The target is the Spore coat protein U/FanG domain-containing protein from Oxalobacteraceae; the sequence used may be one domain of it.

Target sequence: MKAEQLRKITLALAIFSTCQILNAATVTATMTNTVTISNSCTVSTTGFTTTYDPVSANVSANQDVTATVTTSCTLLAPAIITLGQGAHAAGGSTDITPLRRLSSGGGSPVFLNYSLYQDSGRTTTWGNTALTGVSIVGTGATANNTVYARIPSGQSPGAIGTFTDSVVVTVTY

Starting binder sequence: QFDFDEDGPQYAKNFKAIEELAENSDEEARELAKKALKIFEEAEKNRDYELFLEAKRIFREIVLAGMQ

In silico complex, binder last:
């Protein structure tokens, strides 16, 4: 074997001996951190203001208006919006079938019947039970829910003035 | 008299949210959400109020189940 070839082999072996890739030992552990986010809702509302003309406009035409329930629920939170019977409900009113009335107030009040509905066609009553309320799923942001109100035609209240009612809005989640 | 143009968009948003909720639930909930969405889309396409009421009923069932 020529001296030049032996010297090349020796240098190649020395390079391999000094060019070893050193992998440092590592150890790992996993830190598991947990945060719980629970469902939450807030609610606000604006009512309607309108007129009623028992001698002309509303003799044969309903007075149809809208109000708003604004909700803010945690993203994906299932919830139900219910509307109470009001402060002046007629006898026989129930949470399933409210008989809501606006009151003239005072010592001898007179009343206007009215209804609150879930749809713009005013076919489905908005009641005060899980089965008669409006079901929603939280968007993580504010959402407007329209209340479709009707004061039926053909009513003849015995007084003029301002008629009011107060309806409790409840969000169950 | 039912107005699909006024009421439809609100329910479309609700059905979108239910689909997302159902993806994080079991297979039964996912199938129920798909059924409700399909019925709603058919009701909206055909202006069929009876189908719309059926979609609403199924949507309520999904919400009530999610509250338990």
């Amino acid at each position: 074997m020529k001296a030049e070839q032996l010297r090349k082999i020796t240098l190649a072996l020395a390079i391999f001996s000094t060019c070893q890739i050193l992998n440092a030992a590592t150890v790992t552990a996993t830190m598991t951190n947990t945060v719980t986010i629970s469902n939450s809702c807030t609610v606000s509302t604006t009512g309607f203001t309108t007129t009623y003309d028992p001698v002309s406009a509303n003799v044969s035409a309903n007075q149809d208006v809208t109000a708003t329930v604004t909700t803010s629920c945690t993203l994906l939170a299932p919830a139900i919006i219910t509307l109470g019977q009001g402060a002046h409900a007629a006898g026989g009113s129930t949470d399933i079938t409210p008989l809501r009335r606006l009151s003239s107030g005072g010592g001898s009040p007179v009343f206007l019947n009215y209804s609150l509905y879930q749809d713009s066609g005013r076919t489905t009553t908005w009641g005060n039970t899980a089965l008669t309320g409006v079901s929603i799923v939280g968007t993580g942001a504010t959402a407007n829910n329209t209340v479709y109100a009707r004061i039926p035609s053909g009513q003849s209240p015995g007084a003029i003035g301002t008629f009011t009612d107060s309806v409790v809005v409840t969000v169950t989640y | 008299q039912f107005d699909f143009d006024e009421d439809g968009p609100q329910y479309a948003k609700n059905f979108k949210a239910i689909e997302e909720l159902a993806e994080n639930s079991d297979e039964e909930a996912r199938e129920l959400a798909k059924k409700a969405l399909k019925i709603f889309e058919e009701a909206e396409k055909n202006r069929d109020y009876e189908l719309f009421l059926e979609a609403k009923r199924i949507f309520r069932e999904i919400v009530l189940a999610g509250m338990q």

Every structure and every change in binding described here is computed; none has been measured.

### Arg60Lys

Flagging Arg60Lys: probably indistinguishable from the running best, which at this point is the starting design. Binder residue 60 lies on helix 3, where the arginine rests against the target's Leu131. The lysine keeps that contact and adds side-chain hydrogen bonds to Ser135 and to the backbone of Ala130 and Gly133. The extra bonds bring no predicted gain. Both side chains are long and positively charged, which may be why one substitutes for the other so easily. The starting design remains the running best.

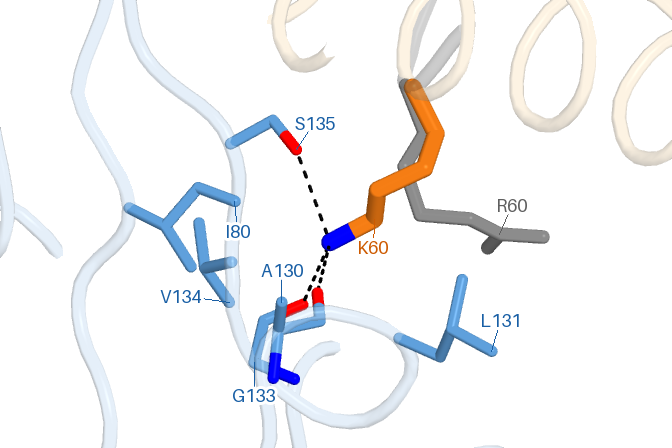
Close-up of Arg60Lys, with the old side chain in gray, the new one in orange and target residues, including Leu131, Gly133 and Ser135, in blue. Only one of the repeated predictions is pictured each time, with dashes for its possible hydrogen bonds; a bond that most other predictions lack is treated as absent in the text.

### Leu21Lys

The Leu21Lys variant binds the target worse, probably. Leu21 sits on helix 1 of the binder and packs against the target's Leu76, a strand residue. With lysine in its place, the model does not settle on a reliable placement, so the new contacts cannot be read. A likely reason for the predicted loss is polarity: a charged side chain is a poor partner for a greasy leucine. The replacement is not carried forward.

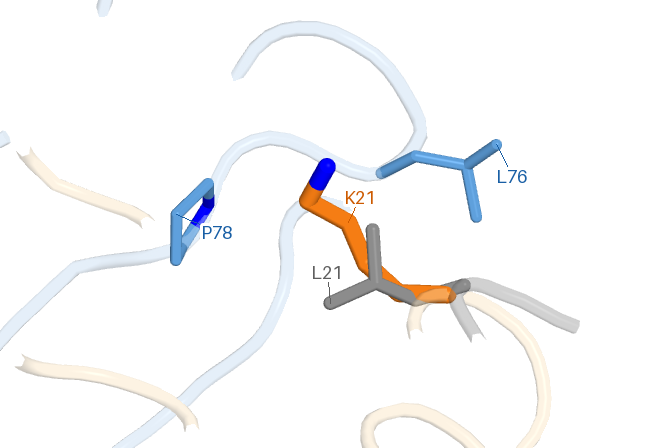
Close-up of Leu21Lys beside the target's Leu76 and Pro78.

### Lys56Gly

Lys56Gly vs. the running best: weaker, by prediction. Lys56 is on helix 3 of the binder and hydrogen-bonds to Gln118, in a loop of the target. Glycine has no side chain with which to make that bond, and its loss is a plausible cause of the weaker prediction. The modelled complex is too uncertain to show what, if anything, takes its place. The starting design stands.

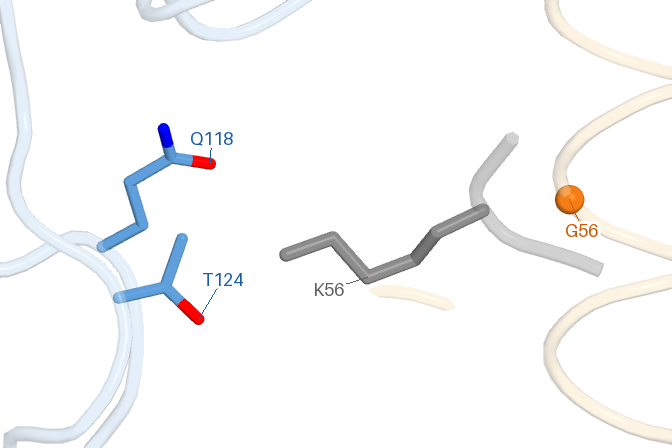
Close-up of Lys56Gly beside the target's Gln118 and Thr124.

### Phe59Trp

The verdict on Phe59Trp is reduced binding, as predicted. In the starting design, Phe59 on helix 3 packs against Ser135 and Val137 on a strand of the target. Tryptophan is also aromatic, so the character of the side chain is largely kept while its bulk grows. The space here may not admit the larger, rigid ring system, though the variant's pose is too unsure to confirm this. The phenylalanine is retained.

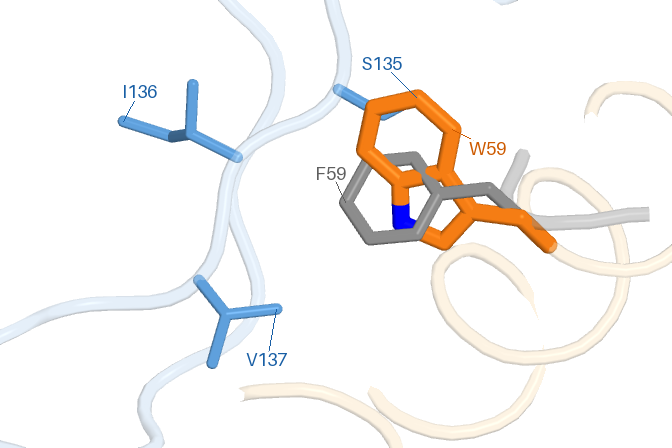
Close-up of Phe59Trp beside the target's Ser135, Ile136 and Val137.

### Phe59Lys

For Phe59Lys, predicted binding to the target is steady. The same helix 3 position now exchanges an aromatic ring for a flexible, charged chain. The packing on the target's Ser135 and Val137 disappears, and the lysine side chain hydrogen-bonds to the backbone of Ser135 instead. Elsewhere, the backbones of the binder's Gln1 and the target's Gly121 form a hydrogen bond. The new polar contacts may offset the lost packing, which would suggest that this position does not strictly need a hydrophobic residue. With no predicted advantage, the variant does not replace the running best.

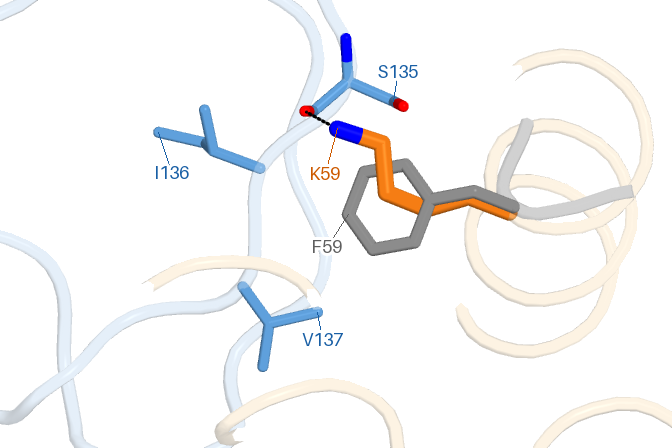
Close-up of Phe59Lys beside the target's Ser135, Ile136 and Val137.

### Val63Ala

Flagging Val63Ala: probably looser than the running best. Val63, on helix 3 of the binder, packs against two strand residues of the target, Pro78 and Ser135. Alanine is still nonpolar but smaller, so it probably fills less of the space between the helix and these strands. No dependable pose is available for the variant, and its actual contacts remain unknown. Valine stays in the running best.

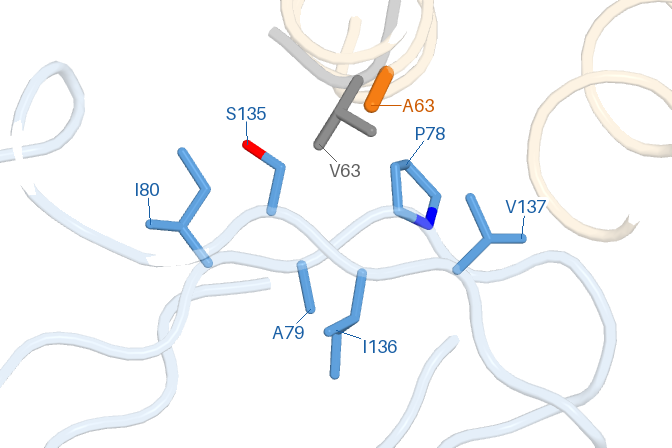
Close-up of Val63Ala, with the variant laid onto the earlier design's pose, beside target residues including Pro78 and Ser135.

### Lys56Ser

The Lys56Ser variant binds the target worse, in all probability. Here the helix 3 lysine that hydrogen-bonds to the target's Gln118 gives way to a small polar residue. Serine can form hydrogen bonds in principle, unlike the side chain of glycine, but it is much shorter than lysine. It may simply fall short of Gln118; the model gives no trustworthy placement from which to check. The lysine is kept.

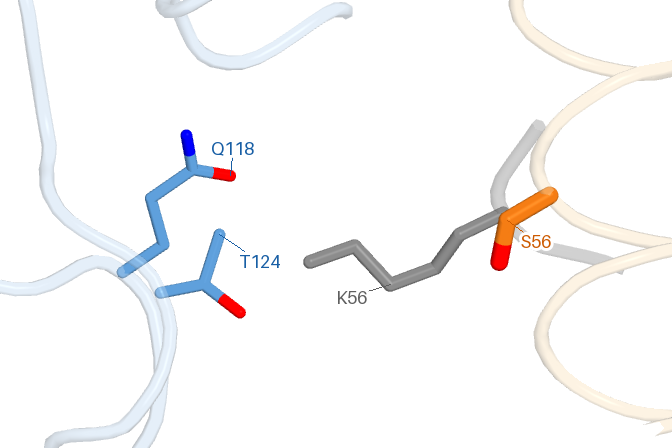
Close-up of Lys56Ser beside the target's Gln118 and Thr124.

### Val63Leu

Val63Leu vs. the running best: weaker, again by prediction. Where alanine made residue 63 smaller, leucine makes it larger while keeping it hydrophobic. The original valine packs on the target's Pro78 and Ser135, and the predicted losses in both directions are consistent with a space that suits valine's size. That remains an inference, because the leucine variant has no well-defined pose. The starting design is still the running best.

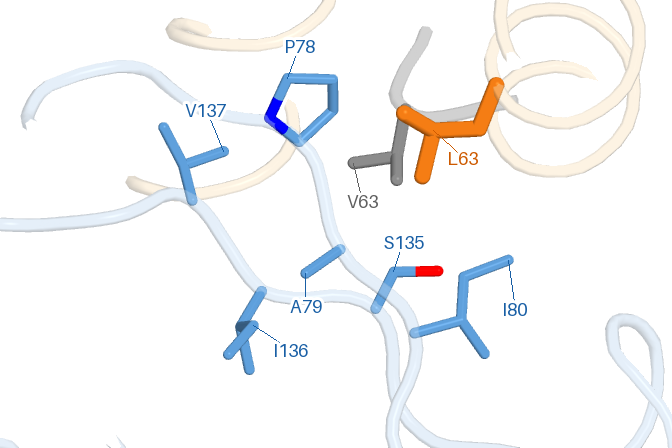
Close-up of Val63Leu beside target residues including Pro78, Ile80 and Ser135.

### Lys56His

The verdict on Lys56His is reduced binding, on the model's estimate. Histidine, like the helix 3 lysine it replaces, can form hydrogen bonds, but it is a shorter side chain ending in a ring. Taken with glycine and serine at this position, the result suggests that polarity alone is not enough to replace lysine's long reach towards the target's Gln118. The computed structure is again too uncertain to show where the new side chain goes. Lys56 is retained.

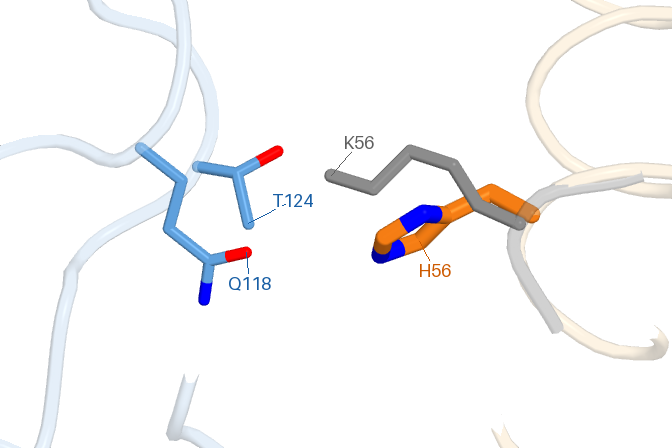
Close-up of Lys56His, with the variant laid onto the earlier design's pose, beside the target's Gln118 and Thr124.

### Gln1Asp

For Gln1Asp, binding to the target is much higher, according to the prediction. Residue 1 lies in the loop at the start of the binder. The glutamine makes only slight contact with the target's Gly121, and the aspartate makes similarly slight contact with Gly121 and Thr123.

The larger changes lie elsewhere. The side chains of the binder's Tyr11 and Asn14 gain hydrogen bonds to the backbone of the target's Gln118 and Ser135, respectively, and Leu21 now packs on Val137. Phe59 loses its packing on Ser135 and Val137. These contacts describe a shifted interface but do not establish why one terminal replacement has so large a predicted effect. The Gln1Asp design becomes the running best.

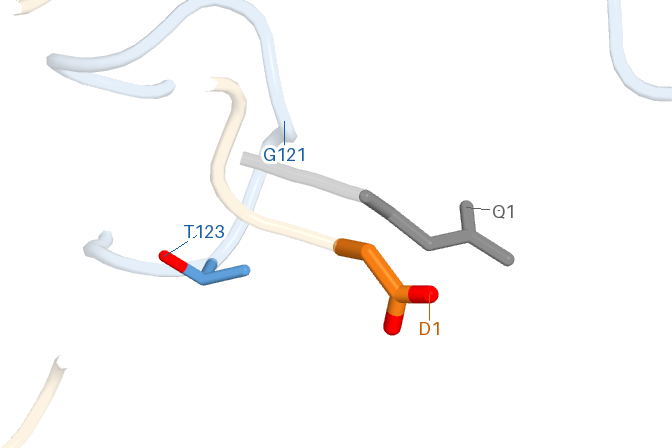
Close-up of Gln1Asp beside the target's Gly121 and Thr123.

### Asp7Leu

Flagging Asp7Leu: probably much looser than the running best. Asp7 is near the start of helix 1, where its side chain hydrogen-bonds to both the side chain and the backbone of Ser120 in a target loop. Leucine can make neither bond, which probably accounts for at least part of the large predicted loss. What the leucine does contact is unclear, since its pose is unreliable. The aspartate is kept.

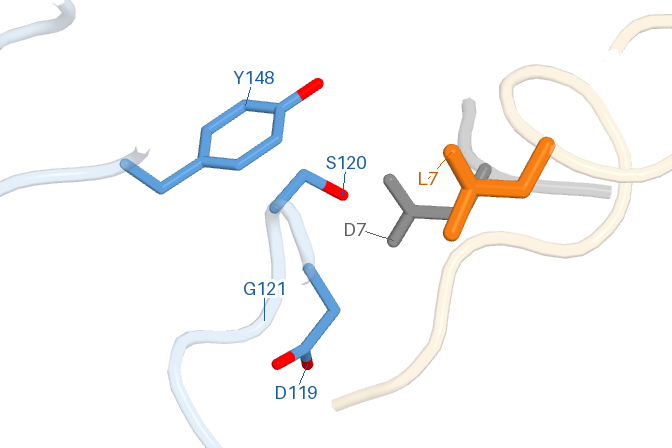
Close-up of Asp7Leu beside the target's Asp119, Ser120, Gly121 and Tyr148.

### Phe2Gln

The Phe2Gln variant binds the target about equally, probably. Phe2, in the binder's leading loop, packs on the target's Asp119; the glutamine has no lasting contact with the target.

Other contacts are redistributed. The binder's Glu6 gains a hydrogen bond to Tyr148, and Phe59 packs on Ser135 and Ile136. In exchange, Tyr11 and Asn14 lose their hydrogen bonds to the target's backbone, and Ile18 no longer packs on Val137. These gains and losses may roughly cancel. The running best keeps Phe2.

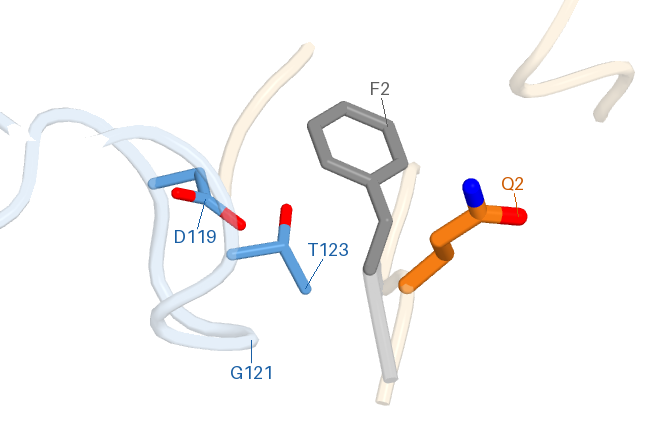
Close-up of Phe2Gln beside the target's Asp119, Gly121 and Thr123.

### Leu64Phe

Leu64Phe vs. the running best: stronger, by prediction. Leu64 is on helix 3 of the binder and packs on Ile80, a strand residue of the target. Phenylalanine keeps that contact and also packs on Ala130 and Leu131, in a short helix of the target. Its larger hydrophobic surface is a likely source of the predicted gain. The replacement is carried forward, so the running best now combines Gln1Asp + Leu64Phe.

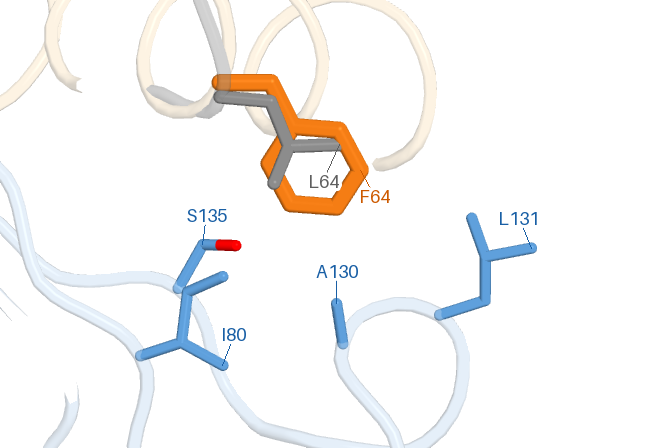
Close-up of Leu64Phe beside the target's Ile80, Ala130, Leu131 and Ser135.

### Val63Leu, on the updated design

The verdict on Val63Leu is strongly reduced binding, as predicted. This is the replacement tried earlier, now made next to Phe64 and with Asp1 in place. Valine still packs on the target's Pro78 and Ser135 in the running best, and the added bulk of leucine again probably fits poorly. The predicted penalty is larger than before, but the contacts do not say why, as the variant lacks a dependable pose. Val63 stays.

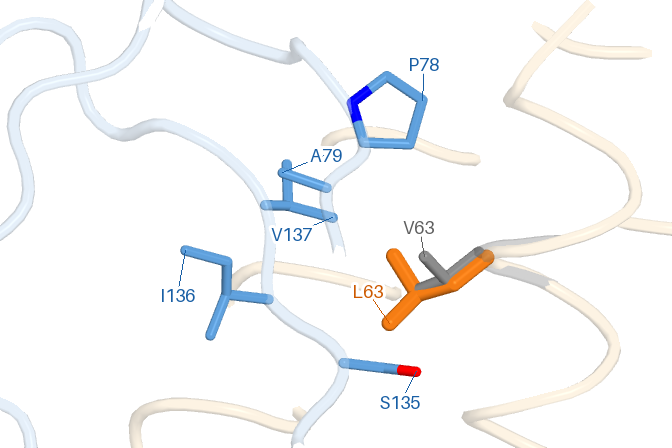
Close-up of Val63Leu, with the variant laid onto the earlier design's pose, beside target residues including Pro78, Ser135 and Val137.

### Tyr49Phe

For Tyr49Phe, predicted binding to the target is higher. Tyr49, on helix 3 of the binder, hydrogen-bonds to Thr123 and Thr124 in a target loop. Phenylalanine keeps the aromatic ring but lacks the hydroxyl group, so those bonds are gone and only light contact with the two threonines remains. The listed contacts therefore do not explain the predicted improvement; they show only that these hydrogen bonds are not essential to it. Phe49 joins Asp1 and Phe64 in the new running best.

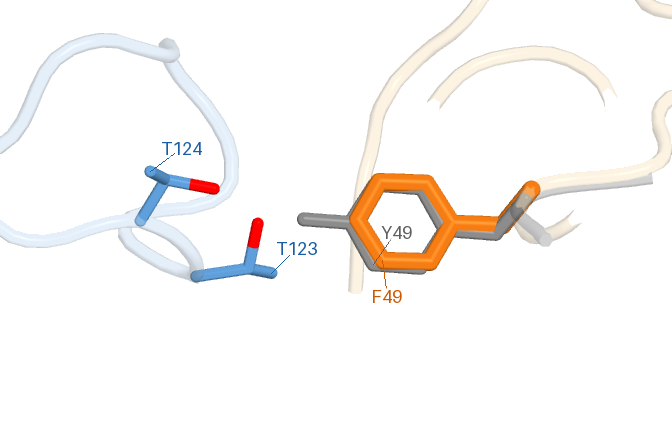
Close-up of Tyr49Phe beside the target's Thr123 and Thr124.

### Gln10Phe

Flagging Gln10Phe: probably far looser than the running best. Gln10 lies on helix 1 and only grazes the target's Thr146 and Tyr148. The replacement puts a bulky aromatic ring where a flexible polar side chain had been. Crowding is a possible cause of the large predicted loss, but the variant's position on the target is too uncertain to show it. Glutamine is retained.

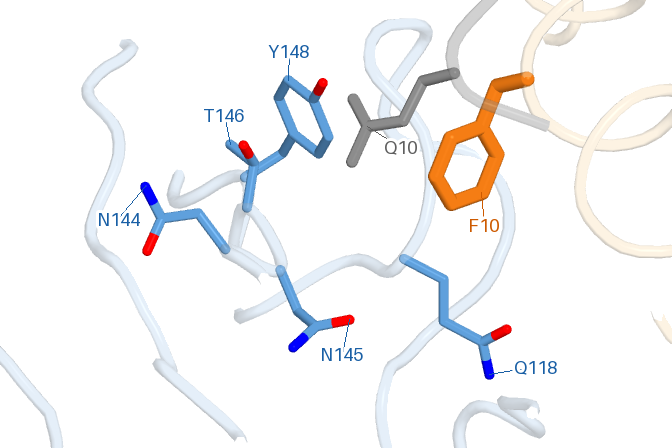
Close-up of Gln10Phe beside target residues including Gln118, Thr146 and Tyr148.

### Leu21Pro

The Leu21Pro variant binds the target much worse, probably. In the running best, Leu21 on helix 1 packs on the target's Pro78 and Val137. Proline holds no steady contact with the target, and the binder's Asn14 loses its hydrogen bond to the backbone of Ser135.

Some contacts are gained: the backbone of Asp3 hydrogen-bonds to Ser120, Glu6 packs on Tyr148, and Asp7 hydrogen-bonds to Tyr148. They do not make up the predicted deficit. Proline tends to disrupt helices, which may be why the interface shifts. The replacement is not carried forward.

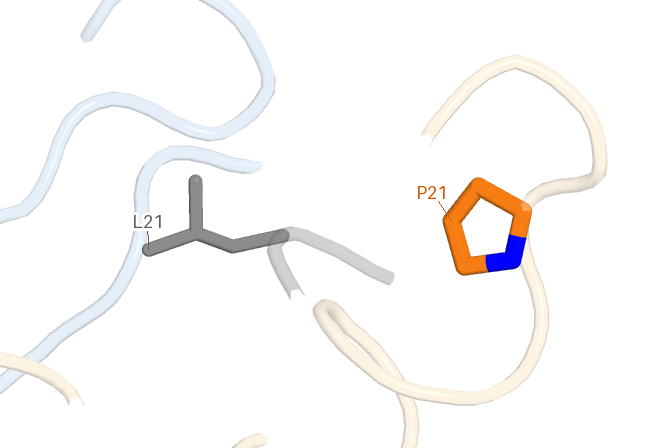
Close-up of Leu21Pro, with the old binder laid onto the new pose; no target residue is close enough to be drawn.

### The overall best

The overall best is the design carrying Gln1Asp + Leu64Phe + Tyr49Phe, which is predicted to bind far better than the starting design.

Final binder sequence: DFDFDEDGPQYAKNFKAIEELAENSDEEARELAKKALKIFEEAEKNRDFELFLEAKRIFREIVFAGMQ

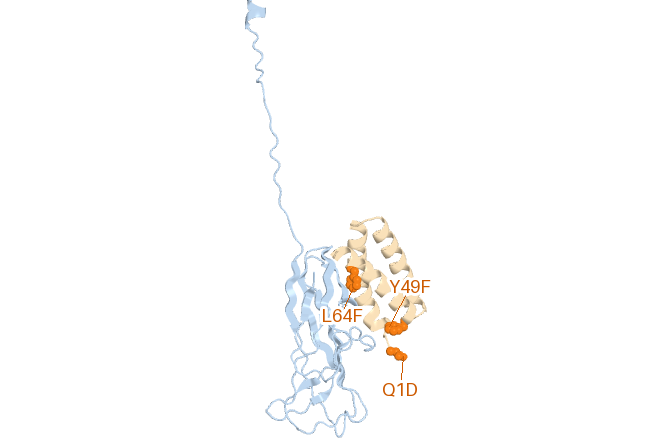
The whole final complex, with the target in pale blue, the binder in pale orange and the side chains that differ from the start as orange spheres.

### What this target wants from a binder

The predictions favor a binder that lays two helices over the target's hydrophobic strands and meets the neighboring loops with selected polar groups. On helix 3, they favor valine at 63, since both smaller alanine and larger leucine are predicted to weaken binding. Phenylalanine at 64 is favored over leucine, with contacts reaching the target's Ile80, Ala130 and Leu131. On helix 1, a hydrophobic leucine at 21 suits Pro78 and Val137; lysine and proline are both disfavored there.

The polar positions are just as specific. Asp7 is favored for its hydrogen bonds to the target's Ser120, even though Asp119, another acid, is close by. Lysine at 56 is favored for its reach to Gln118, with glycine, serine and histidine all predicted to be poorer.

Some positions are more tolerant. Arginine and lysine are predicted to be equivalent at 60, as are phenylalanine and glutamine at 2. Position 59 accepts phenylalanine or lysine in the starting design, but not tryptophan. Aspartate at 1 and phenylalanine at 49 are favored for reasons the contacts leave open, so neither supports a general rule. The predictions advise against adding bulk at 10 or 63, putting charge at 21, or breaking helix 1 with proline.